Engineer: The target is an archaeal WD40 repeat domain-containing protein: MILSAGYVVALDDGMISWRPNFGRRNNYRMQYPASVLLGMKGPTGSCESIVIGDVKGNVIRLSLPRLELLDAYETSNTVVRSLCRVSSTSDKILVGNETGDVWLVGRDVPNEVVMLFKHEDSITSIRTIDNQIIIQSGWSKFTYDWEGLIISNTNKNDIFEDKIRQRSNRRSRLLEMKSERYTHGNILDMPIIS

The starting minibinder is: SLRDEARAAFRRVRPRVRRYLRRQRRRVQAGDDGEGESFRFPPVEIDGYRIPTMQILLFGAESEEETERQLEEIQEEFERQVVRRFRELERQ

This is the structural model for those sequences.
Amino acid sequence: MILSAGYVVALDDGMISWRPNFGRRNNYRMQYPASVLLGMKGPTGSCESIVIGDVKGNVIRLSLPRLELLDAYETSNTVVRSLCRVSSTSDKILVGNETGDVWLVGRDVPNEVVMLFKHEDSITSIRTIDNQIIIQSGWSKFTYDWEGLIISNTNKNDIFEDKIRQRSNRRSRLLEMKSERYTHGNILDMPIIS
Amino acid sequence: SLRDEARAAFRRVRPRVRRYLRRQRRRVQAGDDGEGESFRFPPVEIDGYRIPTMQILLFGAESEEETERQLEEIQEEFERQVVRRFRELERQ
């Protein structure tokens, strides 16, 4: 079935509604309010289901356009904050929550639900690239392997502070030289990585 | 009126909603199968009540005209939800 364009709305009382640009609306009532939604595209390129995390750590998958329950998983009793499909050909989902837990859920996952590792702080976003897990948390981006070993991290504040420090050190060196130097100086931009 | 306050609240976030819809449309047009994140509306404060609202997930728009139509529909739903929830909270 080819899905027409439209949107899903999740209301704060647990109602989930499919709103196609044309055609019939459908509804589903969750026990707890949704906290995050993820669209799932099928083999034809059409979005065929959605995955929904709720405020109590549940993760469900509903069909589109009918909003019929396809899968349900329980993680911890903590707000789900991020969902990421492992790959475009997989139904496995990475789940990040408010306390930093990283879960993997899916039919082919052991016991359907596995905790992979714990990040120290609330997870804002999870993504995968090249068999690595990339987590946004606060002002920082962390790259993990699948066993929970940190490969790298980047902090926007540290980048900003380093650039300020570099400019200050350059000015100090120039003042120490006591030369007839002059600068038609370029004022360094302070780049903000969004 | 209550509906007018809801409309004013949407106006304050309307540029962010439009930006979200356009970003999702560009992803679809570029053939990006990535999972778009949902857009969460902030709570609205009316007469001392803090009103939770909704979130949305876009599944596509094929044109700028369709994006603007979706924005209008989303605004109407937002306004209805703010009015409904305000009345529920007021009764409590």

Analyst: All structures and changes in binding discussed here are predicted, not measured.

Engineer: If the binder takes p.Met54Pro, p.Leu58Asn, p.Glu77Asp and p.Gln81Tyr, are they worth keeping?

Analyst: No, predicted binding declines, so the start remains the current lead. In the binder's second helix, Asp77 keeps the salt bridge to target Arg19 and adds a hydrogen bond to target Tyr7, while Tyr81 adds one to target Asp12. In its third strand, however, Pro54 loses most of methionine's packing against target Val9 and Leu11. Proline suits strands poorly, which may outweigh those gains.

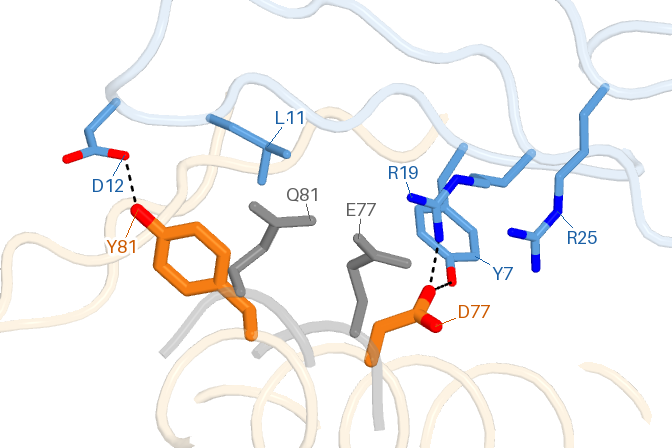
Binder p.Glu77Asp and p.Gln81Tyr near target Tyr7, Leu11, Asp12 and Arg19, with old side chains gray, new ones orange and target residues blue. Each close-up shows one of several predicted models, with close polar atoms joined by dashes; the text follows the consensus of the predictions, so the two can differ.

Engineer: Is a candidate with p.Glu35Tyr, p.Glu37Ala, p.Phe59Asp and p.Arg85Leu worth synthesizing for tighter binding?

Analyst: No, it is expected to bind worse. Binder Phe59 sits among hydrophobic target residues, including Val8, Trp18, Ile50 and Leu64. Aspartate gives up that packing and the backbone hydrogen bond to target Gly6, plausibly because burying a charge is costly. The binder also shifts, Tyr35 only grazes target Leu38, and Leu85 loses the salt bridge to target Asp12, so the blame may be shared.

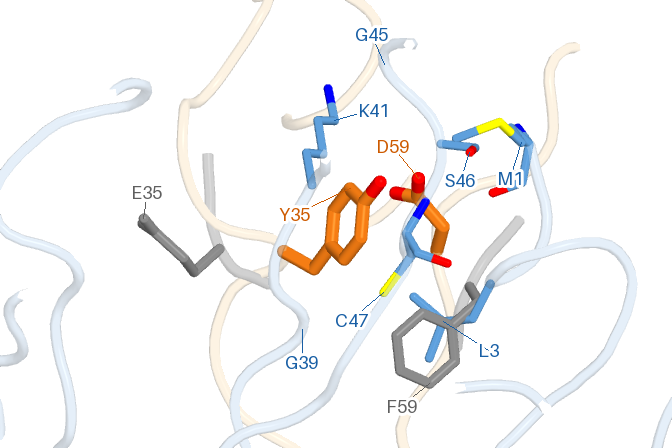
Binder p.Phe59Asp and p.Glu35Tyr, with target Leu3, Gly39, Lys41 and Cys47.

Engineer: Do p.Ile56Phe and p.Leu58Asn weaken the interaction?

Analyst: No, the modelled interaction tightens, and this becomes the current lead. The local contacts don't explain why: on the binder strand, Phe56 lies against target Tyr7 and Val9 as isoleucine did, and position 58 still only brushes the target. Elsewhere, binder Gln70 gains contact with target Asn21, while packing against target Leu38 is lost.

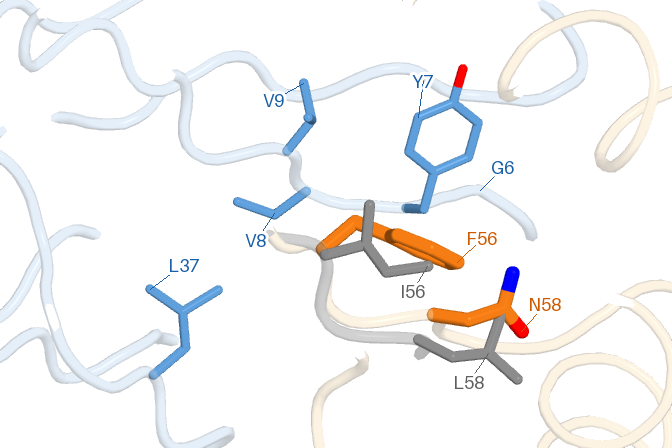
Binder p.Ile56Phe and p.Leu58Asn beside target Gly6, Tyr7, Val8 and Val9.

Engineer: Would p.Glu77Ile and p.Glu90Arg be worth keeping?

Analyst: Yes, predicted binding improves, and both helix substitutions join the current lead. Binder position 77 trades its salt bridge with target Arg19 for packing against that residue and target Tyr7. A nonpolar side chain may suit the aromatic ring and arginine's aliphatic stem better. Binder Arg90 makes no lasting contact, so Ile77 is the likelier contributor, though this candidate doesn't separate them.

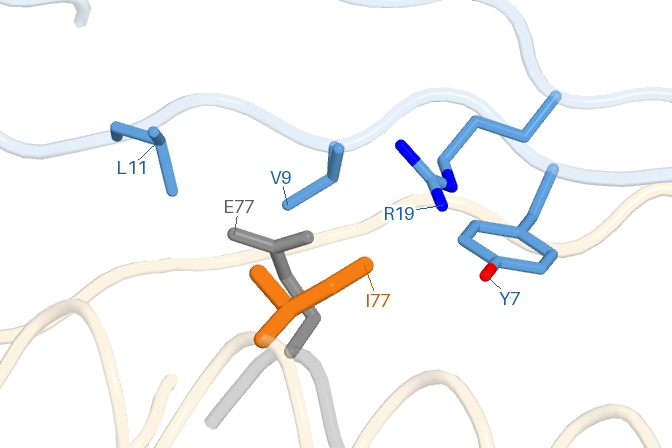
Binder p.Glu77Ile with target Tyr7, Val9, Leu11 and Arg19.

Engineer: Should I synthesize the combination of p.Glu35Asn, p.Met54Phe, p.Ile77Glu and p.Gln81Tyr?

Analyst: No, it is predicted to bind far worse than the current lead. Binder Glu77 swaps packing back for the salt bridge to target Arg19, while the other substituted positions keep their partners. The binder shifts, breaking backbone hydrogen bonds from its Thr53 to target Asp12 and its Phe59 to target Gly6. Bulkier rings at 54 and 81, both against target Leu11, might displace the strand.

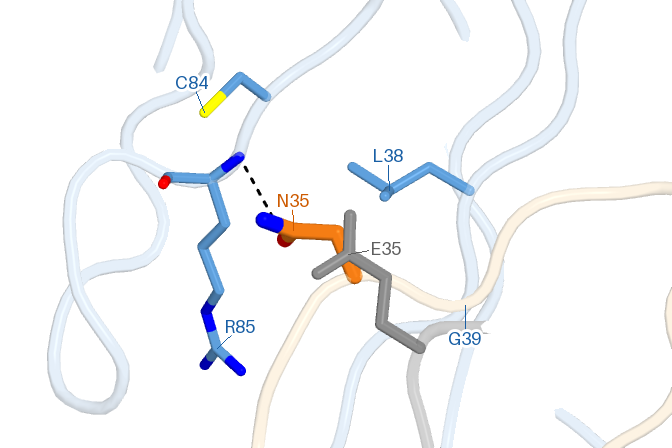
Binder p.Glu35Asn near target Leu38, Gly39, Cys84 and Arg85.

Engineer: Does the interaction suffer with p.Phe56Ile, p.Asn58Pro, p.Gln70Ile and p.Glu73Arg?

Analyst: No, computed binding is essentially unaffected, and the current lead stays. Binder Ile56 loses packing with target Tyr7, Ile70 loses the hydrogen bond to target Asn21, and Arg73 sits near the like-charged target Arg25. Close to Pro58, binder Gly60 loses its backbone bond to target Gly6. New hydrogen bonds from binder Glu37 to target Ser82 and Leu83 may compensate.

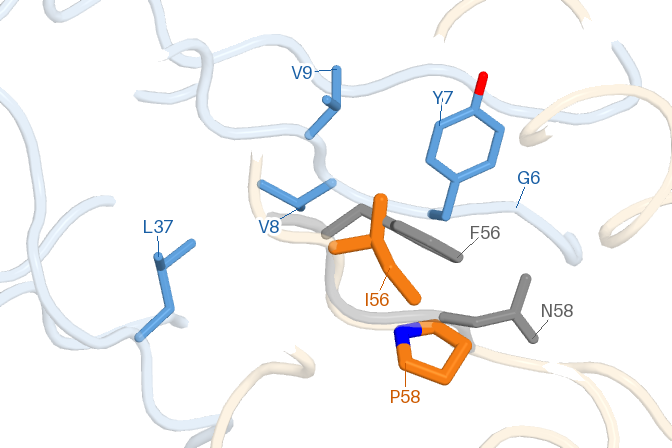
Binder p.Phe56Ile and p.Asn58Pro alongside target Gly6, Tyr7, Val8 and Val9.

Engineer: If I adopt p.Gly36Phe, p.Ser38Ala, p.Phe56Ile and p.Leu57Val, do they earn their place?

Analyst: Yes, modelled binding improves, making this the current lead. In the binder loop, Gly36 had no stable partner, whereas Phe36 rests against target Gly39 and Lys41 and pairs its backbone with that glycine. Binder Gly34 and Glu35 gain hydrogen bonds to the backbones of target Lys41 and Arg85, suggesting a better anchored loop. Val57, a good strand former, keeps the backbone bond to target Val8 and adds packing with target Leu37, as Ala38 largely releases that leucine and Ile56 releases target Tyr7. No substitution can be credited alone.

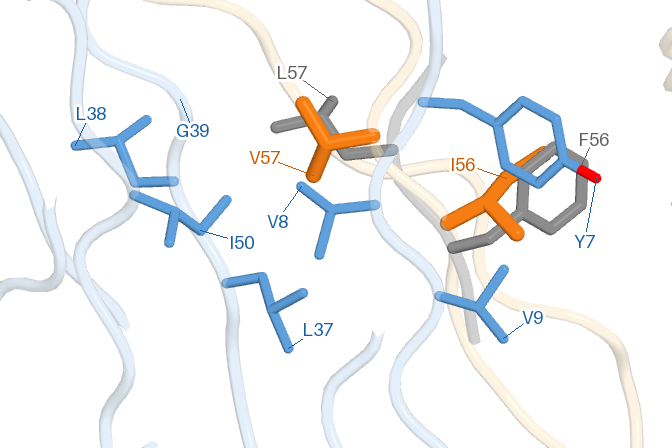
Binder p.Leu57Val and p.Phe56Ile with target Tyr7, Val8, Val9, Leu37 and Ile50.

Engineer: Is p.Phe36Arg with p.Phe59His worth making for tighter binding?

Analyst: Probably not; predicted binding looks unchanged. Binder Arg36 retains the backbone bond to target Gly39 and exchanges packing with target Lys41 for a salt bridge to target Glu48. His59 still meets target Leu3, Trp18 and Leu64, so another flat ring can apparently serve there.

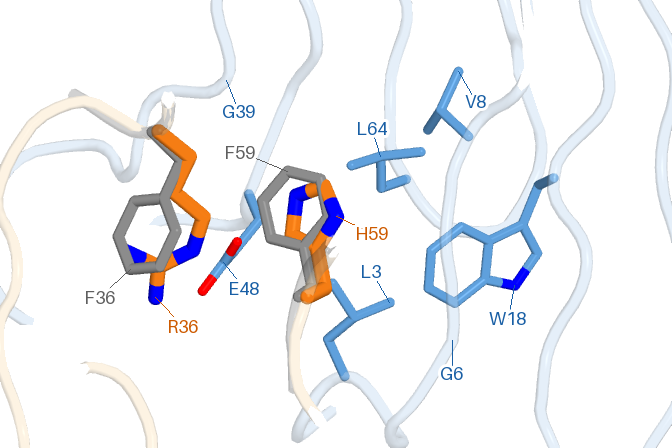
Binder p.Phe59His and p.Phe36Arg among target Leu3, Trp18, Gly39, Glu48 and Leu64.

Engineer: Do p.Asp33Leu, p.Glu35Lys, p.Ala38Ile and p.Arg40Ala weaken the interaction?

Analyst: Yes, the predicted loss is large. All lie in the binder loop. Lys35 loses glutamate's contacts with target Leu38 and Arg85, perhaps through repulsion by that arginine, and Ala40 drops the hydrogen bond to target Ser35. Leu33 moves from target Gly42 and Pro43 to Gly45. Although Ile38 gains packing with target Leu37, the binder repositions and loses backbone pairing with target Gly39 and Lys41.

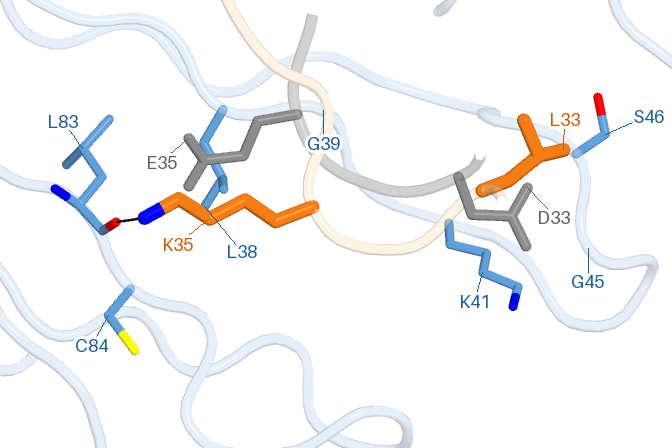
Binder p.Glu35Lys and p.Asp33Leu near target Leu38, Gly39, Lys41 and Gly45.

Engineer: Would you keep p.Phe36Leu and p.Val57Leu?

Analyst: No, computed binding declines. Binder Leu36 only skims the target, without the backbone bond to target Gly39 or the packing against target Lys41. Leu57 stays paired with target Val8 but loses target Ile50. Both positions remain hydrophobic, so shape probably matters at one or both.

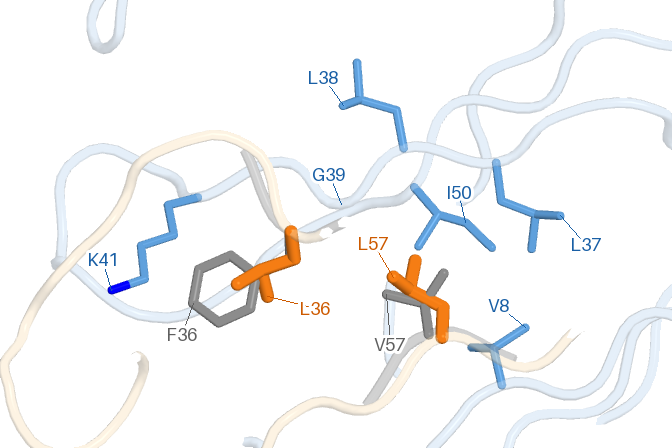
Binder p.Val57Leu and p.Phe36Leu with target Val8, Leu37, Gly39, Lys41 and Ile50.

Engineer: Does a candidate carrying p.Gln55Glu, p.Glu73Gln, p.Ile77Val and p.Arg85Lys merit synthesis?

Analyst: Probably not; it is expected to bind about as well as the current lead. Binder Glu55 preserves the backbone bond to target Ala10, and Lys85 the salt bridge to target Asp12. Gln73 loses the bridges to target Arg19 and Arg25, and the smaller Val77 makes only light contact, so this part of the helix seems forgiving.

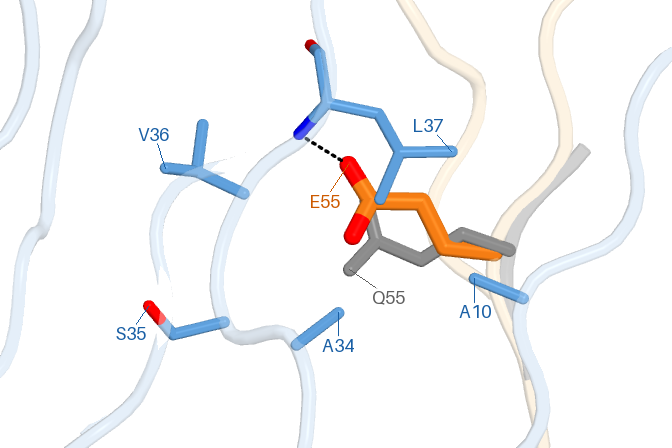
Binder p.Gln55Glu beside target Ala10, Ser35 and Leu37.

Engineer: Do p.Pro52Gly and p.Ile56Val loosen the complex?

Analyst: No, modelled binding is much the same, and neither is carried forward. In the binder loop, Gly52 largely lets go of target Asp12, which also loses its salt bridge with binder Arg84. Val56 lies against target Tyr7 and Val9, presumably filling isoleucine's role as a branched, nonpolar strand residue.

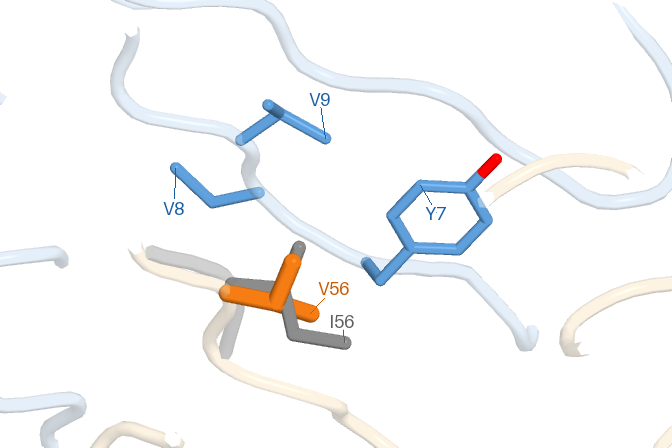
Binder p.Ile56Val with target Tyr7, Val8 and Val9.

Engineer: Are p.Pro52Asn, p.Glu73Val, p.Arg84His and p.Arg85Ala worth adopting?

Analyst: Not especially; predicted binding barely changes. Binder Asn52 still touches target Asp12, but the helix gives up salt bridges from position 73 to target Arg19 and Arg25, and from 84 and 85 to the acidic patch at target Asp12 and Asp13. These pairs may contribute little because water competes for the charges.

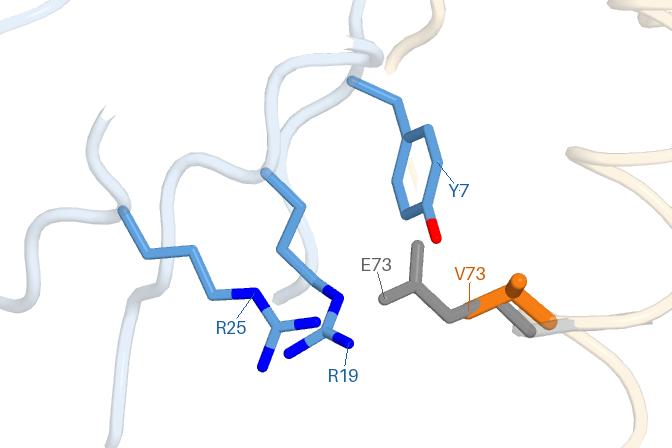
Binder p.Glu73Val near target Tyr7, Arg19 and Arg25.

Engineer: For tighter binding, is p.Asp33Tyr with p.Glu66Thr worth synthesizing?

Analyst: Probably not; computed binding stays level. Binder Tyr33 keeps the loop against target Gly42 and Pro43 and also reaches target Ser88. In the helix, Thr66 replaces a hydrogen bond to target Asn21 with packing, while binder Glu62 picks up such a bond, possibly making an even exchange.

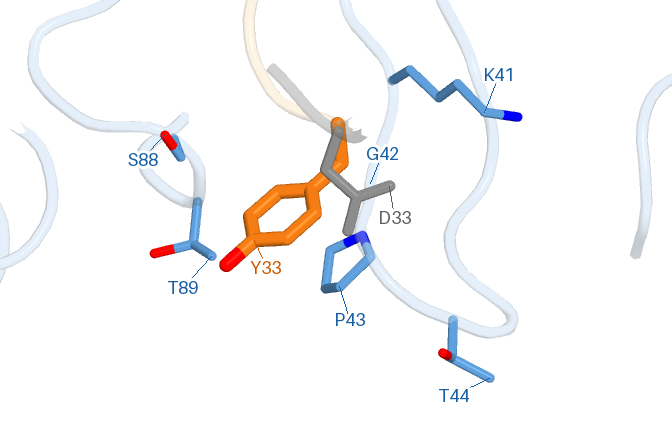
Binder p.Asp33Tyr with target Gly42, Pro43 and Ser88.

Engineer: Do p.Gly34Asp, p.Phe36Glu, p.Phe59Arg and p.Arg84Glu weaken the interaction?

Analyst: Yes, it is predicted to weaken, although binder positions 34, 36 and 59 retain their backbone bonds and Asp34 adds contacts with target Arg85 and Ser88. Glu36 loses packing against target Gly39 and Lys41. Arg59 bridges to target Glu48 but leaves target Gly39 and Leu64, and Glu84 disengages from target Asp12 and Asp13. Lost aromatic packing is a plausible cause, but it isn't isolated.

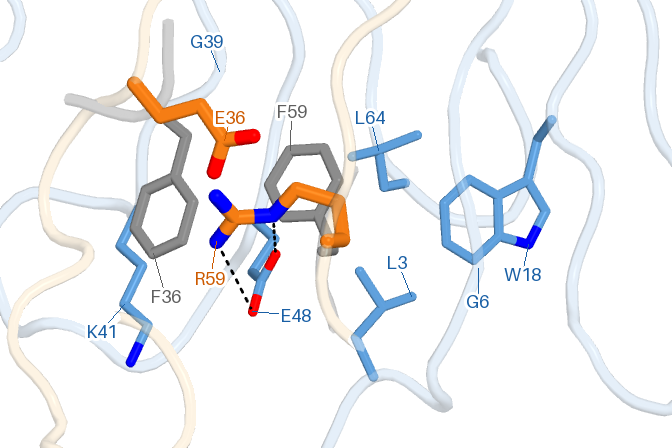
Binder p.Phe59Arg and p.Phe36Glu among target Trp18, Gly39, Lys41, Glu48 and Leu64.

Engineer: Would p.Phe36Met and p.Thr53Lys be worth keeping?

Analyst: Not especially; predicted binding hardly moves. Binder Met36 reproduces phenylalanine's contacts with target Gly39 and Lys41, suggesting that a ring is unnecessary. Just before the strand, Lys53 loses the backbone bond to target Asp12 at little apparent cost.

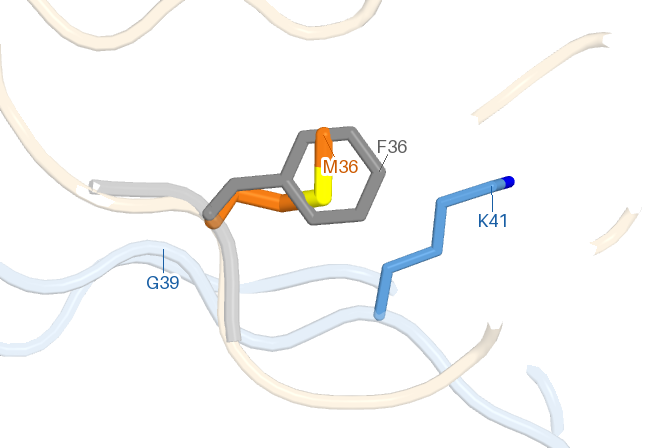
Binder p.Phe36Met beside target Gly39 and Lys41.

Engineer: Which candidate is best overall?

Analyst: The current lead, which is predicted to bind far better than the start. It carries p.Gly36Phe, p.Ser38Ala, p.Leu57Val, p.Leu58Asn, p.Glu77Ile and p.Glu90Arg, with position 56 back at isoleucine.

Its sequence is: SLRDEARAAFRRVRPRVRRYLRRQRRRVQAGDDGEFEAFRFPPVEIDGYRIPTMQIVNFGAESEEETERQLEEIQEIFERQVVRRFRELRRQ

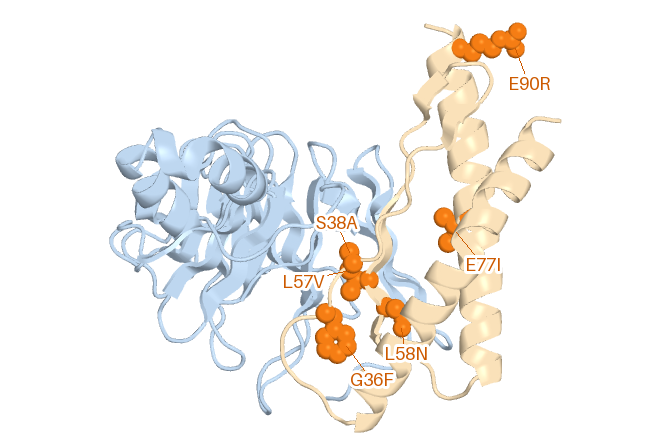
The whole final complex, with the target pale blue, the binder pale orange and side chains that differ from the start as orange spheres.

Engineer: What does this target want from a binder?

Analyst: The predictions favor a strand whose backbone pairs with target Ala10, Val8 and Gly6 through binder positions 55, 57 and 59. They favor valine at 57, against target Leu37 and Ile50, and a ring at 59, phenylalanine or histidine, against target Leu3, Trp18 and Leu64. Position 56 accepts several nonpolar side chains.

In the binder loop, they favor backbone pairing with target Gly39 and Lys41, supported by Glu35, Arg40 and a side chain at 36 that lies against that glycine, as phenylalanine, methionine and arginine do. On the helix, they favor isoleucine or valine at 77, while the salt bridges from 73, 84 and 85 look dispensable.

Because the substitutions come in groups, what to avoid is an inference: aspartate or arginine at binder position 59, leucine or glutamate at 36, proline or phenylalanine at 54 together with tyrosine at 81, and stripping the loop of its polar contacts at 35 and 40.